# Reshaping a nanobody against a DUF6457 protein

The target is a DUF6457 domain-containing protein from Actinomycetes. Its binding site is a mostly helical surface, edged by loops and rich in charged side chains.

Target sequence: MADHDGRNCSGDKAGKPPASEAEKMRIMHLWLEAVCHELNVDPDLLNDIAQPALGLISDVAHGPSRPGAPMTALALGLATQPGEGREEIASRITRLVQLARTWEAPTP

Starting nanobody: QVQLVESVGGLVQPGDSLRLSCAASGPYDEILVTAWFRQVPGKEREFVSHIYALGSTKYADSVEGRFTISRDSAKRTVYLQMNTLAPEDTAAYYCAATLEWRDNYRKPESYGSWGQGTLVTVSS

Predicted starting complex, target first:
């Protein structure tokens, strides 16, 4: 698929997943829009941070704590203030990625 | 694969309203996001508004409160209601659609299907 004429040549190659992953991301988009309707959250803002947020969750799950990964996402949401945009949230994600990559559990 | 056809634009006076339509053909039910962009000659296409598959909307700051994007799924048509038009709204308006997830729907590069464009002129 990726090497055929069907490849999307728009200007965002770094953000374009393989065909099977593209379907998962499409379903995620639809699901998250429905969630945002229920919670009165801006789905465009959530979409803006989806890729780095998923990266953070993966880092947490494969480093400090697998069960901590979804709880880290919840904490990120709880820390977000009304009116904050992509830049503020992305900055927190960057800090948490750095924490996840350097953190060591205390010795018992 | 989706084809988009915009309505005829127009020449209007400041303060007037105009509604543009964008009729879609092809796999309409697969459209994830439909958007309006506009372009003044010599400048880049500028985001105006988009609407997600389930109805969530977003607007550029310059048009929020004056423009409304909406959809009639039975007619497979997206609309842009433009109120309180000003000379700075003069541009070619383009309808665009994507069937795929993108990380930023406010960029023209995120859209694979485009209408031909329609001219809106607000006299000064």
């Amino acid at each position: 698929m990726a090497d055929h004429d069907g490849r999307n040549c728009s200007g965002d190659k770094a953000g374009k997943p393989p065909a099977s992953e593209a379907e998962k991301m499409r379903i995620m988009h639809l699901w998250l829009e429905a969630v945002c309707h229920e919670l009165n959250v801006d789905p465009d803002l959530l979409n803006d941070i989806a890729q780095p947020a998923l990266g953070l969750i993966s880092d947490v799950a494969h480093g400090p704590s697998r069960p901590g990964a979804p709880m880290t996402a919840l904490a990120l949401g709880l820390a977000t203030q009304p009116g904050e945009g992509r830049e503020e949230i992305a900055s927190r994600i960057t800090r948490l990625v750095q924490l996840a990559r350097t953190w060591e559990a205390p010795t018992p | 694969q989706v084809q988009l056809v915009e309505s005829v634009g127009g020449l209007v006076q400041p303060g007037d309203s105009l509604r543009l339509s964008c009729a879609a053909s092809g796999p309409y039910d697969e459209i994830l996001v439909t958007a309006w962009f506009r372009q003044v000659p010599g400048k880049e296409r500028e985001f105006v508004s988009h609407i997600y598959a389930l109805g969530s909307t977003k607007y550029a700051d310059s048009v929020e409160g004056r423009f409304t994007i909406s959809r009639d799924s039975a007619k497979r048509t997206v609309y842009l209601q433009m109120n309180t038009l000003a000379p700075e709204d003069t541009a070619a308006y383009y309808c665009a659609a994507t069937l795929e997830w993108r990380d930023n729907y406010r960029k023209p590069e995120s859209y694979g299907s485009w209408g031909q464009g329609t001219l809106v002129t607000v006299s000064s």

Numbering runs sequentially along each chain, not by an antibody scheme, and every mutated residue is the binder's. All structures and binding changes here are computed, not measured in the lab.

## Trial 1: Tyr52 to Phe, Tyr105 to Asp

Tyr52 in CDR2 lies against target His29, Glu33 and Pro43 and hydrogen-bonds to Asp44. Tyr105 in CDR3 hydrogen-bonds to target His29. True or false: with these mutations, predicted binding falls below the starting design's.

Result: True, far below, with no reliable pose. Losing either hydroxyl could be responsible.

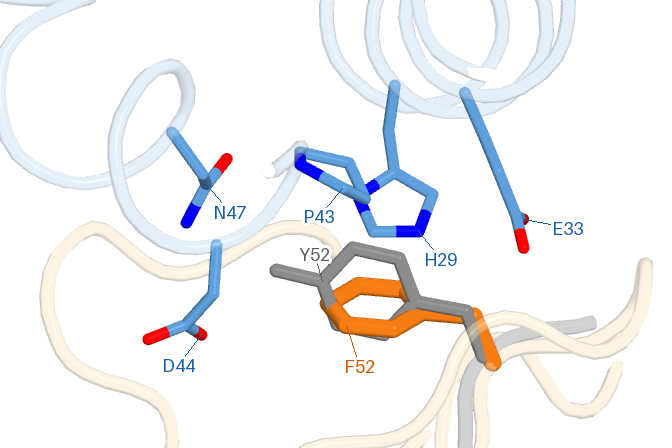
Tyr52 (gray) to Phe (orange), overlaid on the starting pose, with target His29, Glu33 and Asp44 in blue. Only one of the repeated predictions is pictured each time, with dashes for its possible hydrogen bonds; a bond that most other predictions lack is treated as absent in the text.

## Trial 2: Tyr52 to His, Asn104 to Asp

Tyr52 is closely engaged, while Asn104 in CDR3 only grazes target Asn47, Asp48 and Arg86. True or false: this pair makes a weaker predicted binder.

Result: True, much weaker, and no convincing complex emerges. Histidine may be too short to replace tyrosine, or Asp104 may repel target Asp48.

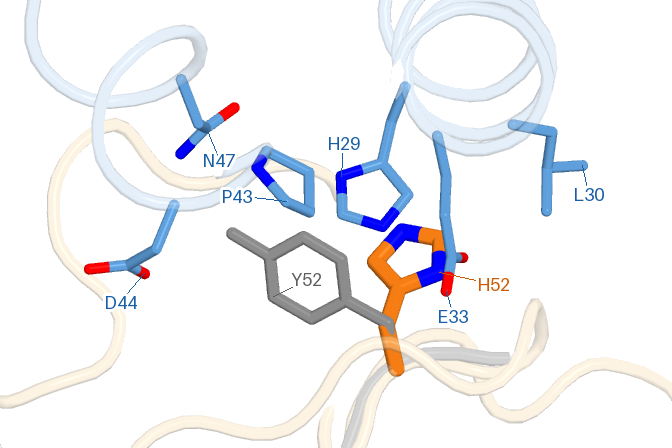
Tyr52 to His, overlaid on the starting pose, near target His29, Glu33 and Asp44.

## Trial 3: Leu54 to Thr, Glu109 to Arg

Leu54 in CDR2 rests against target Glu33 and Ala34; Glu109 in CDR3 makes no lasting contact. Is this variant predicted to bind more strongly?

Result: No, it appears far weaker, and its placement is uncertain. The contacts do not reveal why.

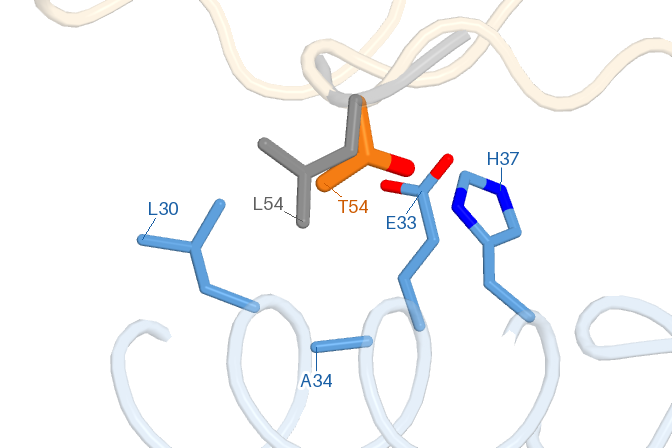
Leu54 to Thr, overlaid on the starting pose, near target Glu33 and Ala34.

## Trial 4: Glu30 to Arg, Asp103 to Tyr

Glu30 in CDR1 makes a backbone hydrogen bond to target Arg26. Asp103 in CDR3 brushes target Gly15, Asn47, Asp48 and Gln51. Does the pair improve predicted binding, or is it a liability?

Result: It improves predicted binding, and both mutations carry forward. Arg30 keeps the backbone bond and forms a salt bridge with target Glu23, despite lying against positive Arg26. Tyr103 packs against target Gln51. Either the charge pairing or the ring's added surface could explain the gain.

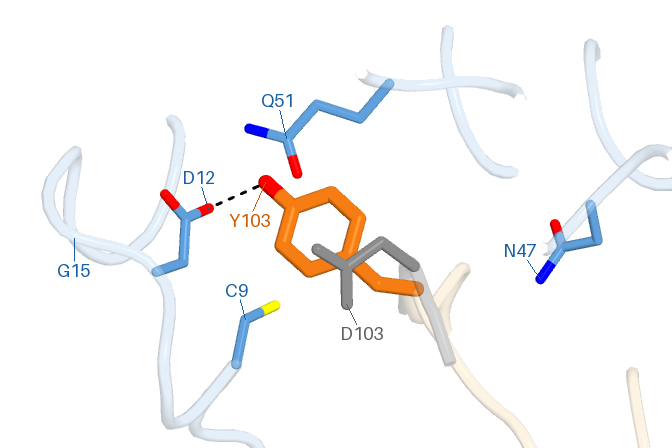
Asp103 to Tyr, near target Gly15, Asn47 and Gln51.

## Trial 5: Leu32 to Met, Tyr103 to Ala

Leu32 in CDR1 nestles among target Arg26, His29 and Leu30, and Tyr103 covers target Gln51. True or false: in the model, this variant no longer binds as well as the best design so far.

Result: True, predicted binding drops sharply, leaving no dependable pose. Alanine removes the ring, and flexible methionine may fit less snugly than leucine.

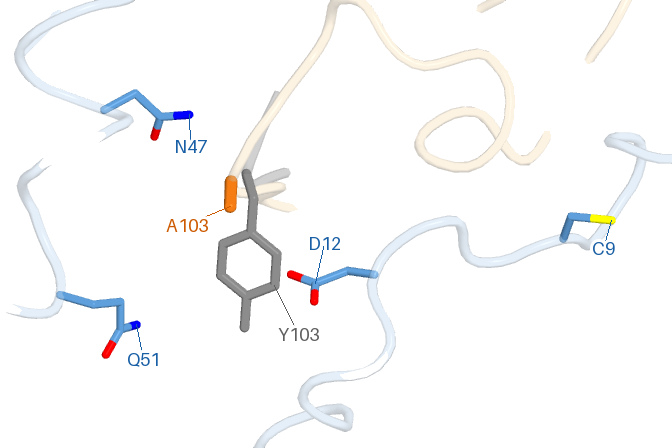
Tyr103 to Ala, near target Asn47 and Gln51.

## Trial 6: Ser56 to Lys, Tyr105 to Met

Ser56 in CDR2 hydrogen-bonds to target Glu33 and touches Pro43. Tyr105 contacts target His29 and Asn47. True or false: these mutations weaken predicted binding.

Result: True, greatly, and the binder has no clear position. Lysine may be too bulky despite its suitable charge, and methionine cannot reproduce tyrosine's hydrogen bond.

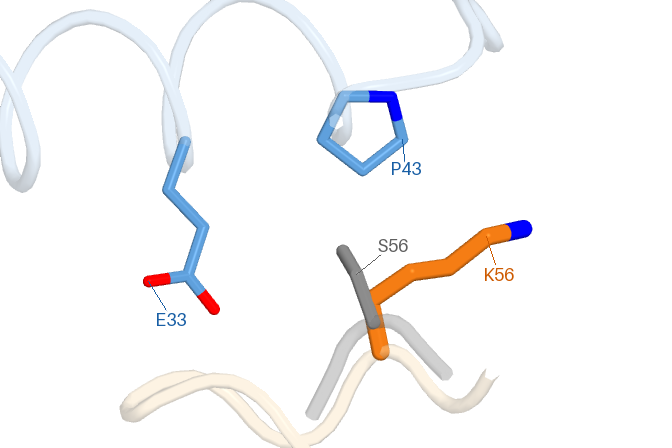
Ser56 to Lys, beside target Glu33 and Pro43.

## Trial 7: Glu100 to Lys, Tyr103 to Phe

Glu100 in CDR3 now only skims target Lys16, while Tyr103 meets target Gln51. Is this variant expected to bind more strongly?

Result: No, it appears comparable and is not kept. Lys100 makes no stable contact, and Phe103 lies against target Ala50 and Gln51, suggesting that the hydroxyl at 103 is dispensable.

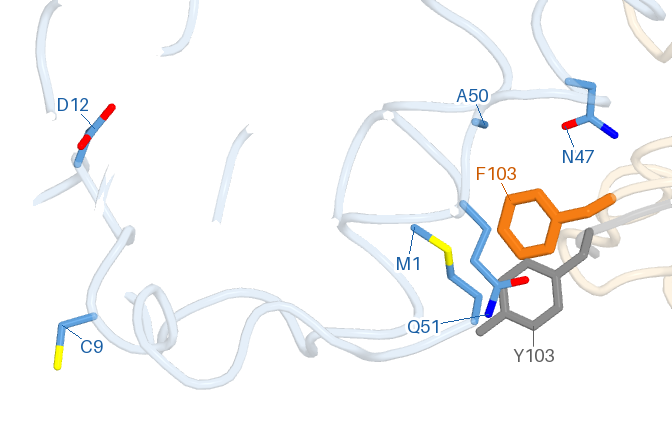
Tyr103 to Phe, near target Asn47, Ala50 and Gln51.

## Trial 8: Leu32 to Phe, Gly55 to Ser

Leu32 sits against the target helix around His29, and Gly55 in CDR2 makes a backbone hydrogen bond to target Glu33. Do these mutations help or hurt?

Result: They are a large predicted liability, with no trustworthy pose. Both add bulk, so crowding is plausible; the loop may also need glycine's flexibility.

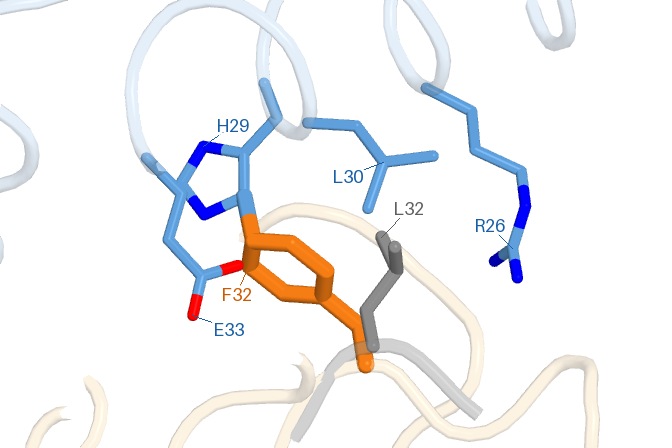
Leu32 to Phe, near target Arg26, His29 and Leu30.

## Trial 9: Tyr52 to Asp, Arg106 to Asn

Tyr52 hydrogen-bonds to target Asp44, and Arg106 in CDR3 forms salt bridges with target Asp44 and Asp48. True or false: predicted binding falls short of the best design so far.

Result: True, by a wide margin, and no credible complex forms. Adding an acid while removing a positive charge probably suits this acidic patch poorly.

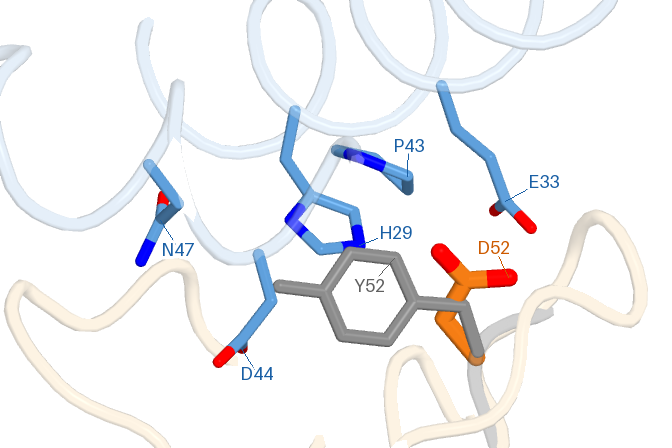
Tyr52 to Asp, overlaid on the earlier pose, near target Glu33 and Asp44.

## Trial 10: Leu54 to Ala, Tyr103 to Phe

Leu54 contacts target Glu33 and Ala34, and Tyr103 contacts target Gln51. True or false: trimming both makes a weaker predicted binder.

Result: False; predicted binding barely shifts, and neither mutation is kept. Ala54 loses target Ala34 but retains its packing and backbone bond with Glu33, so leucine's bulk seems unnecessary. Phe103 still covers target Gln51.

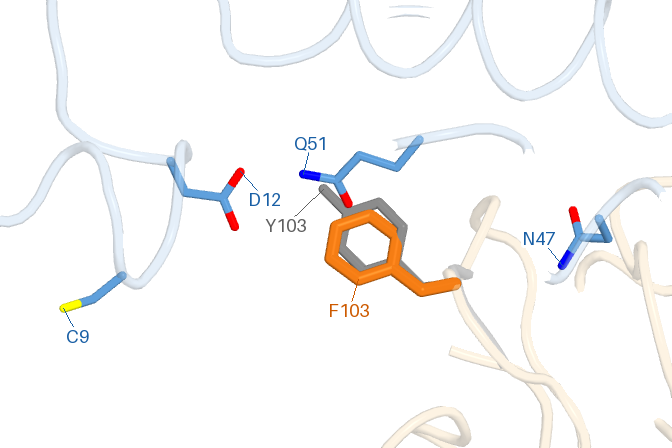
Tyr103 to Phe, near target Asn47 and Gln51.

## Trial 11: Leu54 to Arg, Leu99 to Asp

Leu54 lies beside acidic target Glu33, while Leu99 in CDR3 scarcely reaches basic target Arg26. Is this variant predicted to bind more strongly?

Result: Yes, it appears stronger and becomes the best design so far. Arg54 keeps leucine's contacts, and Asp99 makes a backbone hydrogen bond to target Arg26, although binder Gly55 and Ser56 lose their bonds to Glu33. Neither new residue forms a salt bridge, but each complements a nearby charge, which may help.

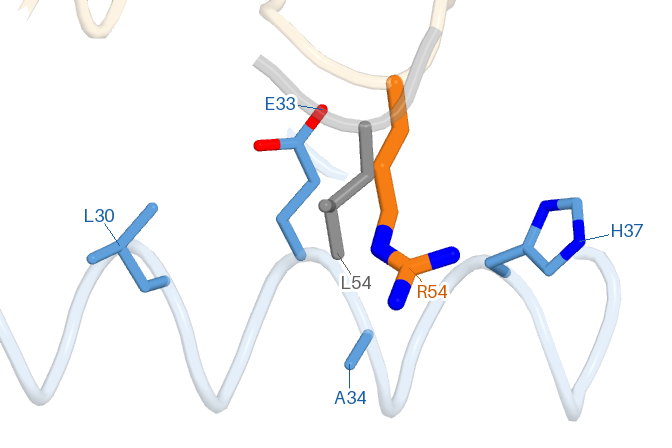
Leu54 to Arg, near target Glu33, Ala34 and His37.

## Trial 12: Glu100 to Tyr, Trp101 to Tyr

In this design, Glu100 forms a salt bridge with target Lys16. Trp101 presses against target Pro17, Met25 and Met28 and hydrogen-bonds to Asn47. Is the pair an improvement or a liability?

Result: Neither; it is predicted to be neutral and is set aside. Tyr100 trades the salt bridge for contact with target Ala22. Tyr101 keeps both methionine contacts and the hydrogen bond, apparently standing in for tryptophan.

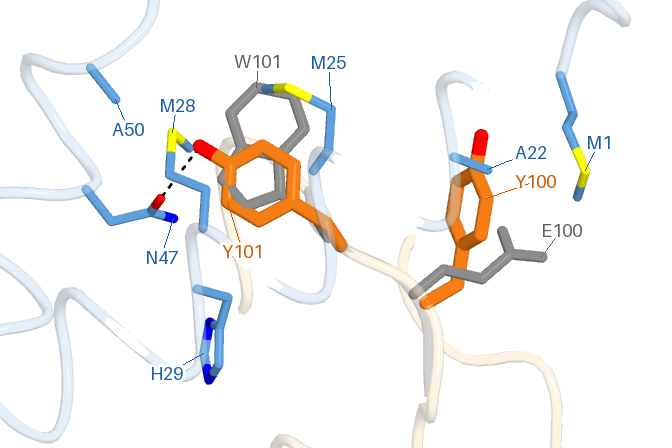
Trp101 to Tyr and Glu100 to Tyr, near target Ala22, Met25, Met28 and Asn47.

## Trial 13: Ala53 to Gln, Asn104 to Ser

Ala53 in CDR2 makes a backbone hydrogen bond to target Glu33, and Asn104 grazes target Asn47. True or false: the variant is predicted to bind less well than the best design so far.

Result: False; it is predicted to bind better, and both mutations carry forward. Gln53 keeps the backbone bond, Ser104 stays peripheral, and binder Glu100 loses its salt bridge. These contacts do not explain the gain.

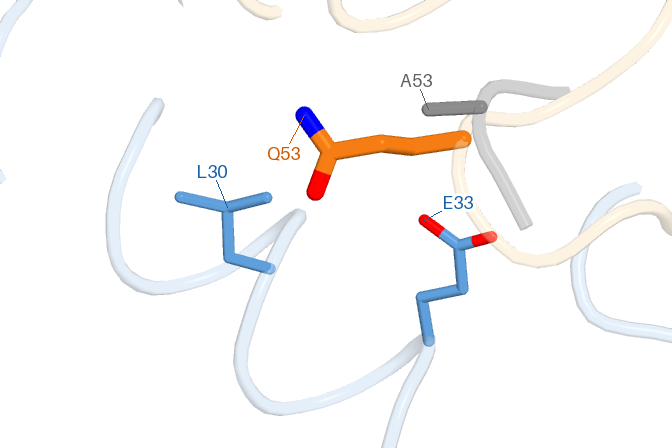
Ala53 to Gln, beside target Leu30 and Glu33.

## Trial 14: Asp29 to Ser, Arg54 to Gln

Binder Asp29 in CDR1 lightly touches target Arg26, while Arg54 stretches along target Glu33, Ala34 and His37. True or false: this pair weakens predicted binding.

Result: True, severely. Gln54 hydrogen-bonds to the backbone of target Leu30 but loses Ala34 and His37. Ser29 makes no steady contact, and binder Asp99 loses its bond to target Arg26. Removing two complementary charges may contribute.

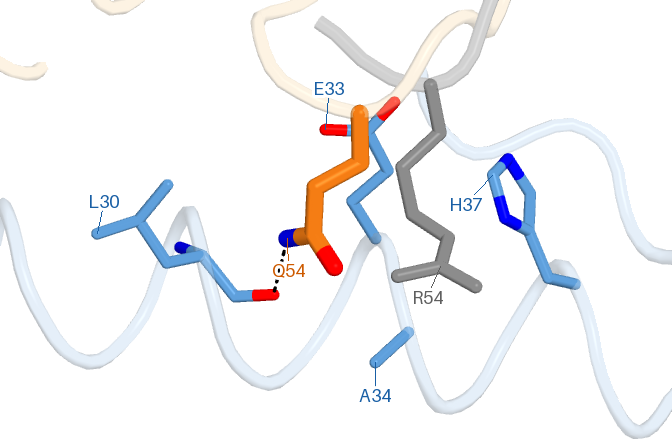
Arg54 to Gln, near target Leu30, Glu33, Ala34 and His37.

## Trial 15: Arg54 to Lys, Arg102 to Ile

Arg54 lies along the target helix at Glu33. Arg102 in CDR3 touches like-charged target Lys16 and makes a backbone hydrogen bond to Asn47. Is stronger binding predicted?

Result: No, it appears much weaker, with no settled pose. Keeping a positive charge at 54 while removing an apparent repulsion is not enough; either arginine's shape may matter.

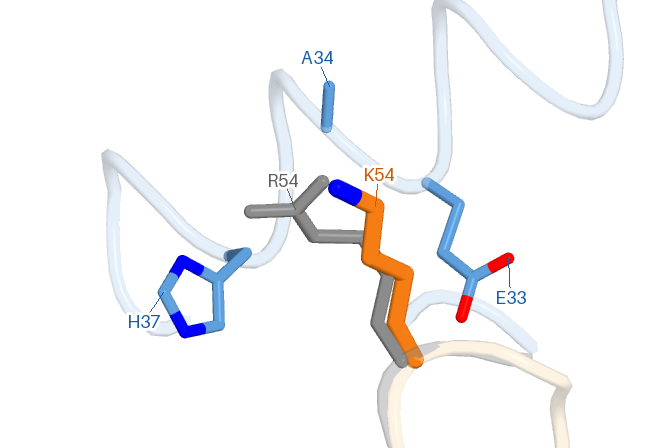
Arg54 to Lys, overlaid on the earlier pose, near target Glu33, Ala34 and His37.

## Trial 16: Arg54 to Met, Trp101 to Ser

Arg54 contacts target Glu33, Ala34 and His37, and Trp101 covers target Pro17, Met25 and Met28. Does this pair help, or is it a liability?

Result: It is a major predicted liability, and the binder cannot be placed reliably. Serine probably leaves the hydrophobic patch uncovered, though Met54 may share the blame.

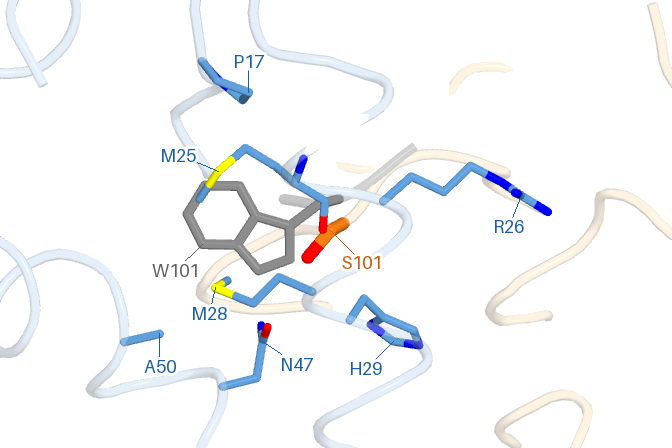
Trp101 to Ser, overlaid on the earlier pose, near target Pro17, Met25 and Met28.

## Trial 17: Gln53 to Glu, Tyr105 to Ile

Gln53 bonds through its backbone to target Glu33, and Tyr105 hydrogen-bonds to target His29. True or false: predicted binding drops below that of the best design so far.

Result: True, steeply, with no well-defined complex. Glu53 may repel target Glu33, and isoleucine offers neither tyrosine's ring nor its hydroxyl.

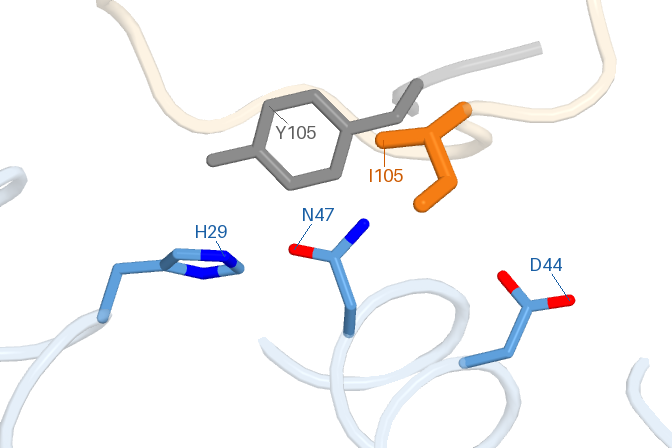
Tyr105 to Ile, near target His29, Asp44 and Asn47.

## Trial 18: Arg54 to Tyr, Tyr103 to Val

Arg54 rests on target Glu33, Ala34 and His37. Tyr103 now touches target Gly15, Lys16 and Gln51, with backbone hydrogen bonds to Gly15 and Asn47. True or false: these mutations make a weaker predicted binder.

Result: True, far weaker, and the pose is unresolved. Losing the charge at 54 or the ring at 103 could contribute, though the starting design docks with neither.

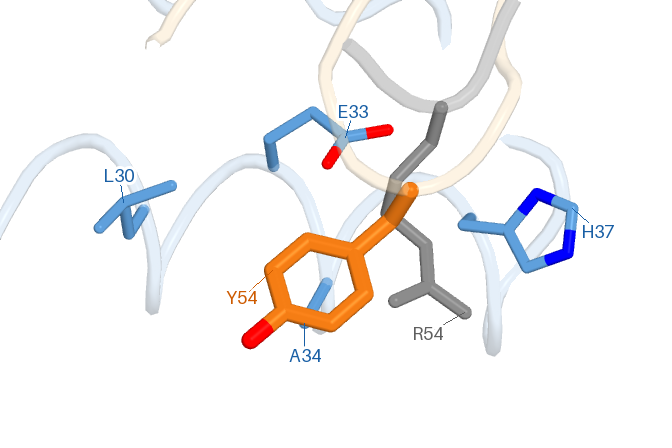
Arg54 to Tyr, near target Glu33, Ala34 and His37.

## What this target wants

The best design overall comes from trial 13 and is predicted to bind far better than the start. It carries Glu30 to Arg, Ala53 to Gln, Leu54 to Arg, Leu99 to Asp, Asp103 to Tyr and Asn104 to Ser.

Final sequence: QVQLVESVGGLVQPGDSLRLSCAASGPYDRILVTAWFRQVPGKEREFVSHIYQRGSTKYADSVEGRFTISRDSAKRTVYLQMNTLAPEDTAAYYCAATDEWRYSYRKPESYGSWGQGTLVTVSS

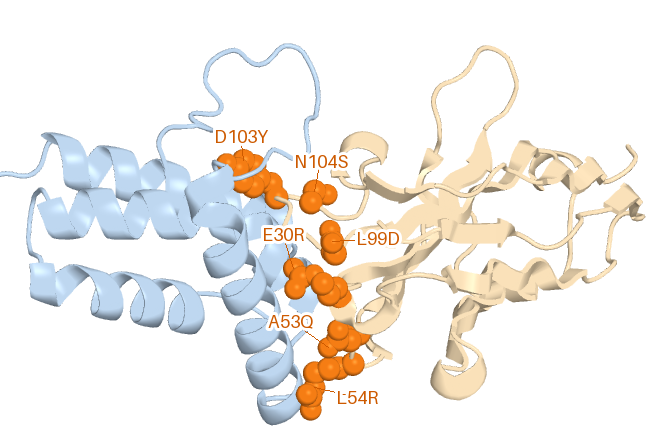
The final complex, with the target pale blue, the binder pale orange and side chains that differ from the start as orange spheres.

Because the mutations come in pairs, each position's role is an inference. The predictions favor matching charge locally: binder Arg30 by target Glu23, Arg54 by Glu33, Lys58 by Asp42, Arg106 by Asp44 and Asp48, and Asp99 by Arg26.

They also favor a largely aromatic center on the binder. That means hydrogen-bonding tyrosines at 52 and 105, tryptophan or tyrosine at 101 over the target's methionines, and tyrosine or phenylalanine at 103 against target Gln51, with leucine at 32 packed alongside. Position 100 seems tolerant.

The predictions argue against stripping those rings, enlarging binder positions 32, 55 or 56, and placing acids at 52 or 53 beside the target's own. Position 54 follows no simple rule: alanine can stand in for leucine, yet every pair that replaces arginine, even with lysine, fares much worse, so arginine is the favored choice.